# Nanobody design against a ribonuclease P protein

The target is the ribonuclease P protein component from an unclassified Acidobacteriota bacterium.

Target sequence: MDKLLRRSDFKRVYAGGAKVVGRYLVIFALAGDGEMRRLGITATRKIGGAVVRNRARRRIRELARSREALLEGWGGEIVVNVRRACAEVAWNALAEDFERCVKRARTAPRPPVS

Starting nanobody, numbered sequentially along the chain: QVQLQESGGGLVQAGGSLRLSCAASGRTDNLYLMAWFRQTPGKEREFVAAIFWSDDDTLYADSVKGRLTISRGNAKNTVSLQMNVLKPDDTAVYYCAALVEEDDGFDRYWGQGTQVTVSS

Co-folded model of the target and the binder:
């Protein structure tokens, strides 16, 4: 999954994307016209210091890589907002939450009514 | 908690203009963006335009670019949608949305919607 790098791309996803709330993370997902997939990760200073933020980003990048098959047939842009617990929670709990959120995000109408 | 109140909808002939307004009240200290969406019966809600609170940057759907303009209103925490050269395809319920930054992400709030009807 390619990286979402530009500020304008994050803005587009936040403005128009579907929001999916998990236990340890929140996903904004904006469906695209093609099959390309891009991932952005937001870890604010409020979740912890640099070590905590970098650990959370690493865990999400690994899940995005290892679970990319869950997005087969779907294209678009995803922004993951991480919570503090994302850095420390047991791997299986984080993985289950990530998988659930991604499955919901790919089928959510743009944007969901809720 | 944020409340959004739309106004300015109505009936207009094709080629005409309308100006929608939306006011946000409540806990608006960390307002990130305000936006307009629209929906026709049986279809998904469609993004129209957004304005970002920190830098007044704007985004538009391709279908409305050049005809619709989002801007801040004169009153605090308000936005306007200037709609020019209206087409029958612009007929929809227009919803105001606000995205507010919280400690653990963003909360999205919706208005009740205002009907815009464009007749031929």
């Amino acid at each position: 999954m390619d990286k979402l790098l530009r500020r304008s791309d994050f803005k587009r996803v936040y403005a128009g994307g579907a929001k999916v709330v998990g236990r340890y993370l929140v996903i904004f997902a904006l469906a695209g016209d093609g099959e390309m997939r891009r991932l952005g990760i937001t870890a604010t200073r409020k979740i912890g210091g640099a070590v905590v933020r970098n650990r959370a980003r690493r865990r999400i990048r690994e899940l995005a890589r290892s679970r990319e098959a869950l997005l087969e047939g779907w294209g678009g842009e995803i922004v993951v907002n991480v919570r503090r617990a994302c850095a420390e929670v047991a791997w299986n709990a984080l993985a289950e939450d990530f998988e659930r959120c991604v499955k919901r995000a790919r089928t959510a109408p743009r944007p969901p009514v809720s | 908690q944020v409340q959004l109140q739309e106004s300015g909808g109505g009936l207009v002939q094709a080629g005409g203009s309308l100006r929608l307004s939306c006011a946000a009240s409540g806990r608006t200290d960390n307002l990130y963006l305000m936006a307009w969406f629209r929906q026709t019966p049986g279809k998904e809600r469609e993004f129209v335009a957004a304005i970002f609170w920190s830098d007044d940057d704007t985004l538009y759907a391709d279908s409305v670019k050049g005809r619709l303009t989002i801007s801040r209103g004169n009153a605090k925490n308000t936005v306007s949608l200037q709609m020019n050269v209206l087409k029958p395809d612009d007929t929809a319920v227009y919803y105001c949305a606000a995205l507010v930054e919280e400690d653990d992400g963003f909360d999205r709030y919706w208005g009740q919607g205002t009907q815009v009807t464009v007749s031929s």

All structures and binding effects described here are computed predictions, not laboratory measurements.

## 1. Positions 33 and 106

The first mutant changes the nanobody's L to N at position 33 and F to Y at position 106, and it is predicted to bind more weakly. In CDR1, L33 packs against target A15, whereas the polar asparagine only grazes Y14 and A15. In CDR3, tyrosine keeps phenylalanine's packing on target Y14 and F28 but loses its backbone hydrogen bond to K19. Framework W110 also leaves target P111. Either change could be responsible, and the starting design remains the parent sequence.

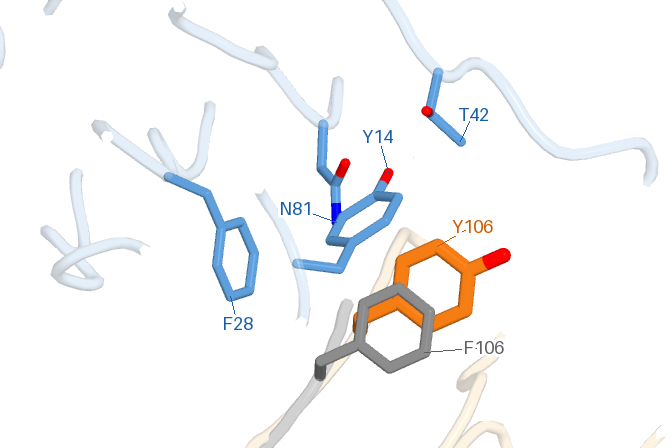
F to Y at position 106 near target Y14, F28, T42 and N81, with the old side chain gray, the new one orange and target residues blue. Only one of the repeated predictions is pictured each time, with dashes for its possible hydrogen bonds; the text follows the consensus of the predictions, so the two can differ.

## 2. Positions 32 and 55

Changing Y to R at position 32 and D to N at position 55 is predicted to impair binding severely. In the parent sequence, Y32 rests on target Y14, and D55 in CDR2 forms salt bridges with target R7 and K11. The mutant cannot be placed with confidence. Adding a positive charge and removing a negative one plausibly suits this basic target poorly, and neither change is kept.

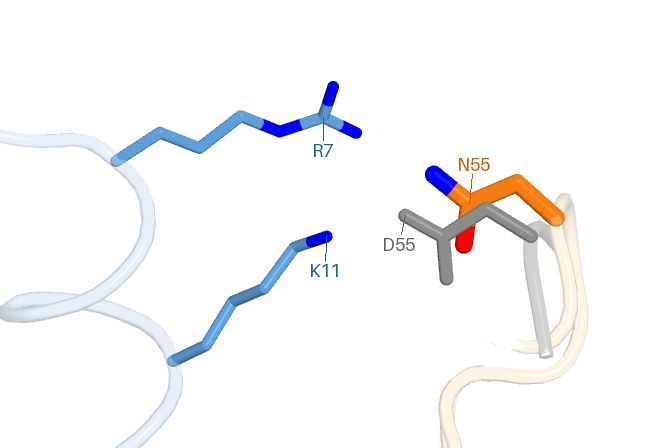
D to N at position 55, with target R7 and K11.

## 3. Positions 32 and 99

With Y to D at position 32 and L to Y at position 99, the nanobody is less likely to bind, by the model. D32 still touches target Y14 and adds a hydrogen bond to it. In CDR3, L99 packs on target Y14 and F28, but the larger tyrosine trades F28 for A15, hydrogen bonding to its backbone. The pose shifts, and nanobody L33, F37 and D103 lose their packing on A15, P111 and K46, respectively. The new contacts apparently do not compensate, so the parent sequence stands.

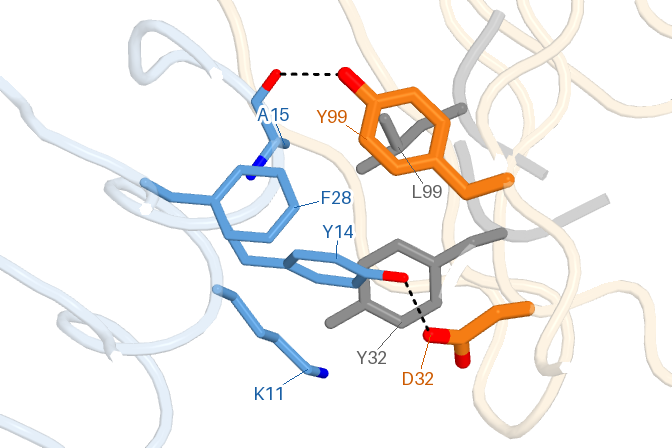
L to Y at position 99 and Y to D at position 32, with target K11, Y14, A15 and F28.

## 4. Positions 105 and 107

Two CDR3 changes, G to V at position 105 and D to N at position 107, are predicted to improve binding greatly. Glycine only brushes target N81, while valine packs against V26, N81 and R83. At 107, a salt bridge to target K19 becomes a hydrogen bond. Elsewhere, nanobody L33 gains target Y14 and framework R45 reaches R110 and P111, while F37 leaves P111 and D103 loses its salt bridge to K46.

Valine covering previously unfilled surface is an appealing explanation, but the two changes share the credit. This mutant becomes the parent sequence.

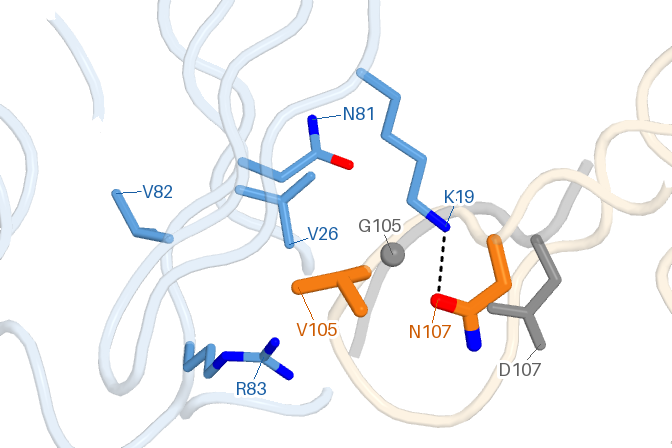
G to V at position 105 and D to N at position 107, with target K19, V26, N81, V82 and R83.

## 5. Position 106

On its own, F to Y at position 106 leaves predicted binding about the same. Both rings pack on target Y14 and F28, and both residues make a backbone hydrogen bond to N81. Nanobody R45 loses its packing on target R110 with little apparent cost. Tolerance of the hydroxyl points toward position 33 as the problem in the first mutant, although the parent sequence differed there. F106 is retained.

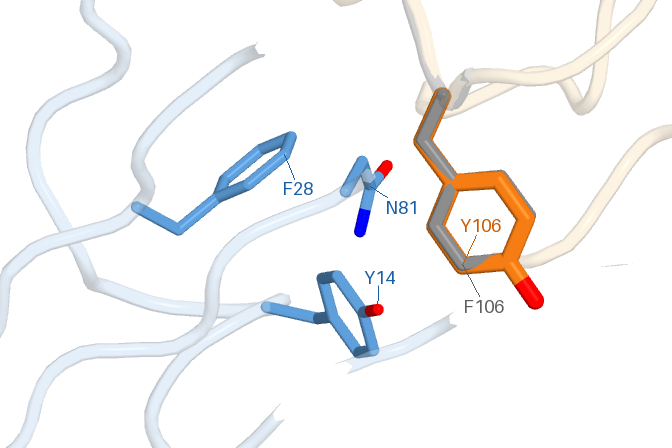
F to Y at position 106, with target Y14, F28 and N81.

## 6. Position 55

Changing D to W at position 55 is predicted to impair binding. Tryptophan packs against target R7 and K11 but cannot reproduce aspartate's salt bridges with them, and nanobody R45 also comes away from target R110. Charge pairing seems to be worth more here than a large contact surface, and D55 stays.

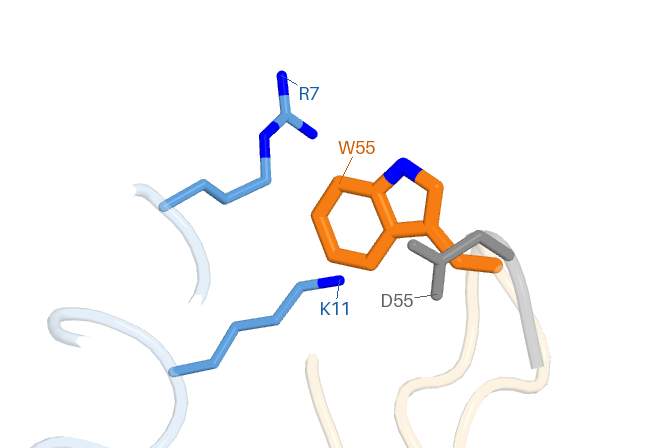
D to W at position 55, with target R7 and K11.

## 7. Position 108

The mutant with R to I at position 108 is far less likely to bind, by the model. This CDR3 arginine hydrogen bonds to the backbone of target Y14 and G17, where a helix gives way to a loop. Such sites expose carbonyl oxygens that suit arginine's hydrogen bond donors. Isoleucine has no side-chain donor, which may explain why no reliable pose emerges. The parent sequence keeps R108.

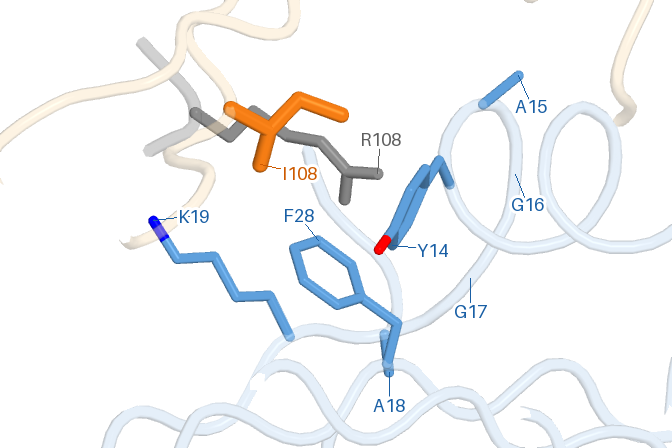
R to I at position 108, with target Y14 through K19 and F28.

## 8. Position 54

Changing S to K at position 54 makes no real difference to predicted binding. This CDR2 serine only skims target R7, and lysine finds no lasting contact. The position probably lies far enough toward the solvent to tolerate a positive charge. The change is not carried forward.

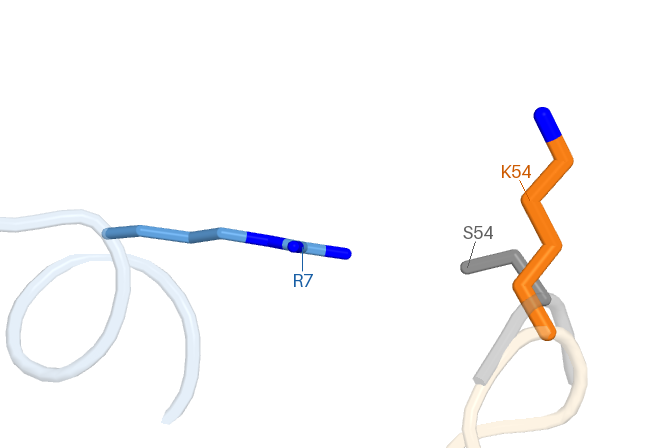
S to K at position 54, with target R7.

## 9. Position 101

With E to L at position 101, the nanobody is predicted to bind more tightly. The CDR3 glutamate hardly reaches T44, in a target loop, whereas leucine packs against it. A likely reason is that leucine covers nonpolar surface, such as threonine's methyl group, where glutamate had no salt bridge to offer. L101 joins V105 and N107 in the new parent sequence.

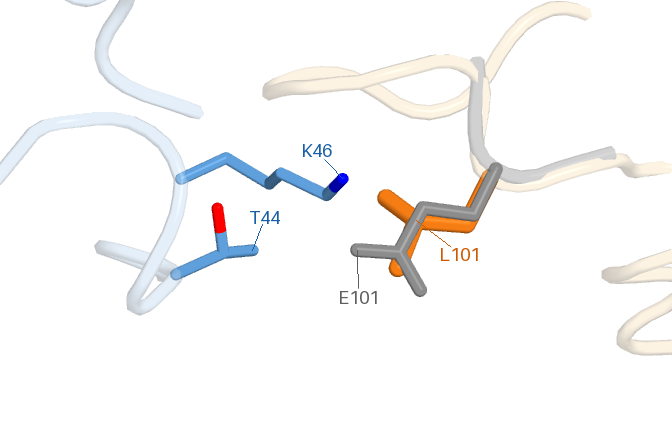
E to L at position 101, with target T44 and K46.

## 10. Position 106

A much weaker interaction is predicted for F to L at position 106. Leucine still packs on target Y14 and F28, while the backbone hydrogen bond moves from N81 to K19. These contacts alone do not explain so large an effect. Since tyrosine is tolerated and leucine is not, the site probably needs a broad aromatic ring against the target's own rings. F106 stays.

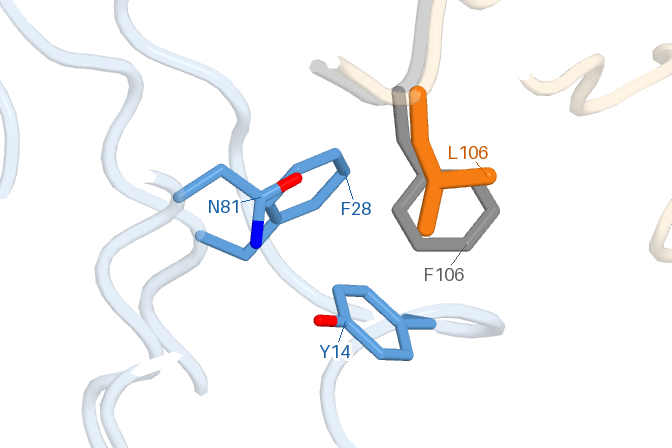
F to L at position 106, with target Y14, F28 and N81.

## 11. Position 52

Changing F to A at position 52 is predicted to impair binding sharply. Both residues touch target K11 from CDR2, but a methyl group can cover much less of the lysine's long chain than a ring can. Nanobody L33 loses target Y14 and W110 loses P111, while F37 and R108 gain contacts with A15, and D104 with N81. The ring may therefore also help seat the surrounding interface, and the parent sequence keeps it.

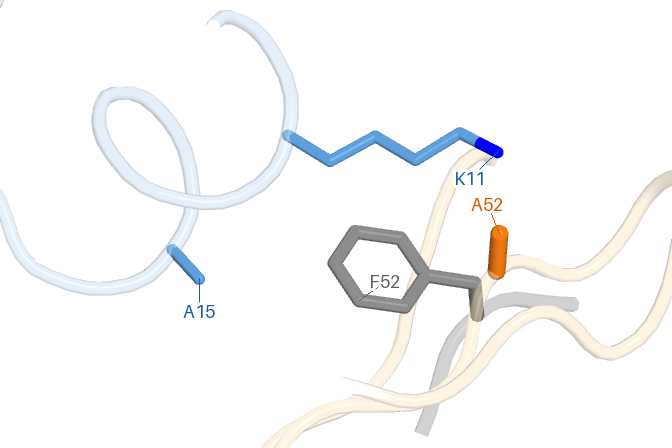
F to A at position 52, with target K11 and A15.

## 12. Position 99

By the model, L to G at position 99 makes binding far less likely. Leucine packs on target Y14 and F28, and glycine holds no steady contact. Nanobody L101 now reaches Y14, and D104 trades its packing on R83 for T42. In CDR2, D55 loses its salt bridge to R7 and L59 leaves K11. Removing the side chain probably opens a gap and loosens CDR3, so L99 is retained.

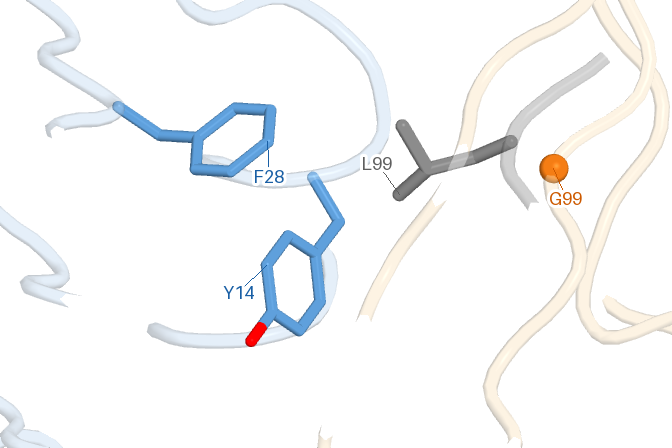
L to G at position 99, with target Y14 and F28.

## 13. Position 103

Predicted binding is essentially unchanged by D to E at position 103. In the current parent sequence, this CDR3 aspartate lies only marginally against target T44 and K46, and the longer glutamate does the same. The extra reach does not restore the starting design's salt bridge to K46, and D103 stays.

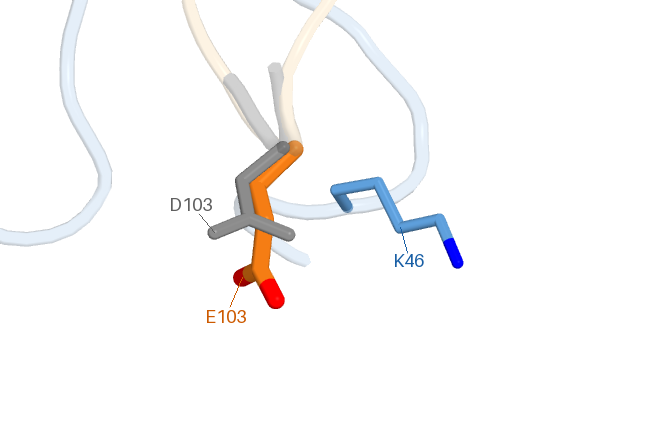
D to E at position 103, with target K46.

## 14. Positions 33 and 107

The mutant combining L to E at position 33 with N to D at position 107 is predicted to bind much more weakly. Leucine packs on target Y14 and A15, but glutamate keeps only A15. D107 recovers the salt bridge to target K19, while nanobody D55 loses its bridge to R7 and L59 leaves K11. A charge against the nonpolar helix surface is a plausible cost, though the return to D107 may also contribute. Neither change is kept.

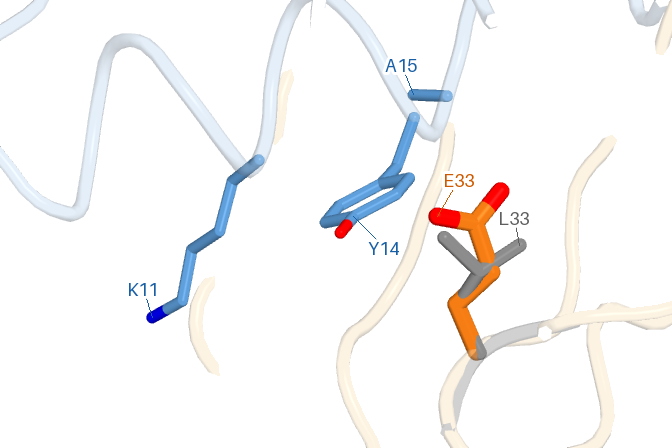
L to E at position 33, with target K11, Y14 and A15.

## 15. Position 59

Changing L to D at position 59 is predicted to impair binding heavily. This CDR2 leucine packs against target K11 and R12, and the mutant has no dependable pose. An acid might seem a natural partner for those residues, but lysine and arginine have hydrocarbon stems as well as charged tips. Leucine probably covers the stems in a way that short, charged aspartate cannot. The parent sequence is unchanged.

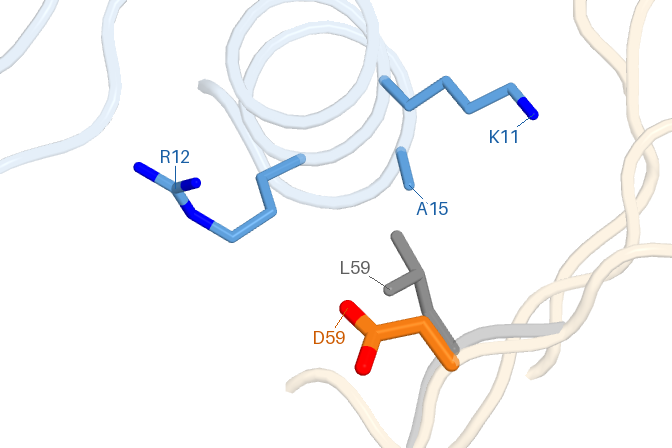
L to D at position 59, laid onto the parent sequence's pose, with target K11, R12 and A15.

## 16. Positions 105 and 107

With V to G at position 105 and N to D at position 107, both starting residues return, and binding is far less likely, by the model. Valine's packing on target V26, N81 and R83 shrinks to a glancing contact with N81, while the hydrogen bond to K19 becomes a salt bridge again. This supports the value of the pair even with L101 present, without separating their contributions. V105 and N107 stay.

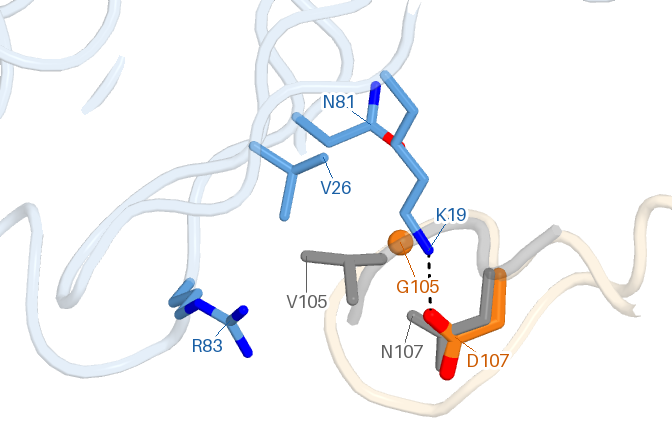
V to G at position 105 and N to D at position 107, with target K19, V26, N81 and R83.

## 17. Positions 99 and 108

Together, L to K at position 99 and R to V at position 108 are predicted to weaken binding drastically. The model cannot settle on a pose. Lysine brings a charge to where leucine packs on target Y14 and F28, and valine cannot make arginine's hydrogen bonds to the backbone of Y14 and G17. Either might suffice, given the earlier single changes at these positions, and both are discarded.

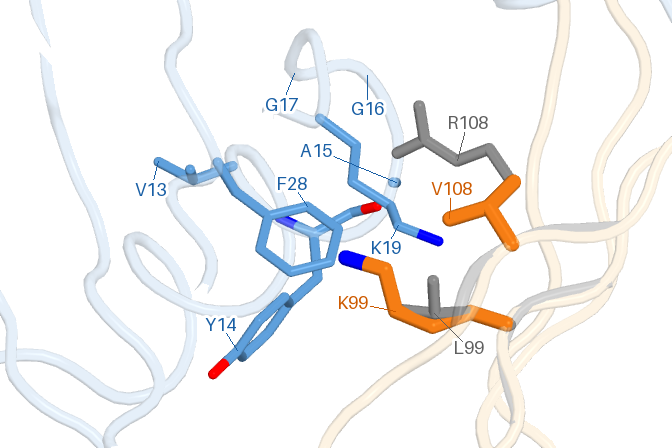
R to V at position 108 and L to K at position 99, laid onto the parent sequence's pose, with target V13 through G17, K19 and F28.

## 18. Position 32

The mutant with Y to K at position 32 is predicted to bind more weakly. Tyrosine packs on target Y14, whereas lysine makes no stable contact, and nanobody D55 loses its salt bridge to target R7. Together with the arginine and aspartate mutants, each of which carried a second change, this suggests that a ring suits the position better than a charge. Y32 is retained.

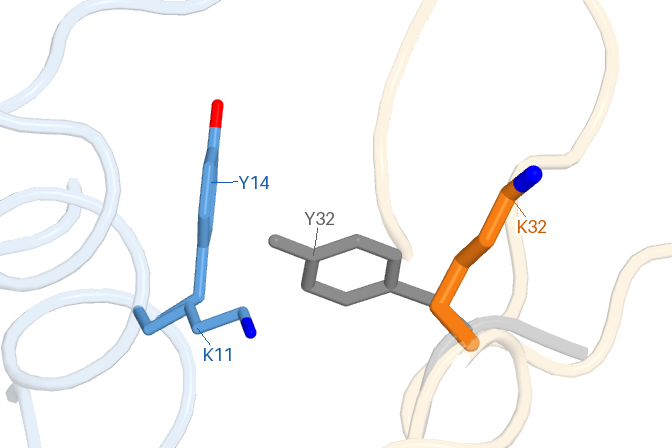
Y to K at position 32, with target K11 and Y14.

## What this target wants from a binder

The best design overall is mutant 9, which carries E to L at position 101, G to V at position 105 and D to N at position 107. Its interface is modelled with confidence, and it is predicted to bind far more tightly than the starting design.

Final sequence: QVQLQESGGGLVQAGGSLRLSCAASGRTDNLYLMAWFRQTPGKEREFVAAIFWSDDDTLYADSVKGRLTISRGNAKNTVSLQMNVLKPDDTAVYYCAALVLEDDVFNRYWGQGTQVTVSS

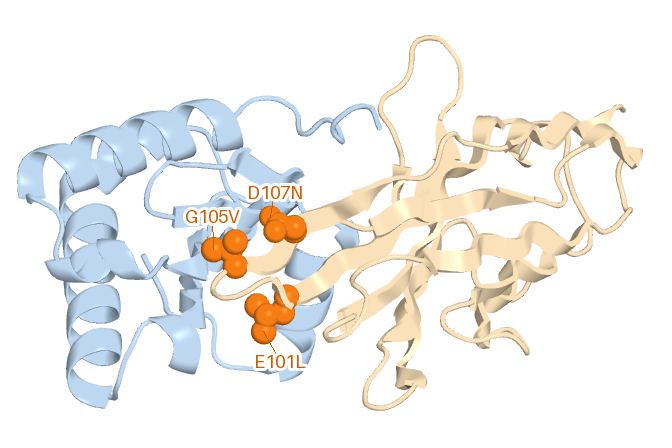
The final complex, with the target pale blue, the nanobody pale orange and the side chains that differ from the start as orange spheres.

The predictions favor a hydrophobic cluster around target Y14, A15 and F28. The nanobody supplies it with a ring at 32, leucines at 33 and 99, and an aromatic residue at 106, either F or Y. Beside this cluster, R108 donates hydrogen bonds to the target backbone at Y14 and G17. CDR3 does best with L101 against target T44, and with the pair of V105 on V26, N81 and R83 and N107 on K19.

Along the target's basic helix, the model favors both charge pairing and packing: an acid at 55 for R7 and K11, and the nonpolar bulk of F52 on K11 and L59 on K11 and R12. Nanobody F47, D57, D104 and W110 also contact the target, but their importance is untested. Positions 54 and 103 tolerate the changes tried.

The predictions argue against shrinking the side chains at 52, 99 or 106, putting charged or polar residues in place of the packing ones at 32, 33 or 59, and making 55 or 108 hydrophobic. Although the target is rich in positive charge, an acid is not automatically favored, and nonpolar packing often appears to serve better.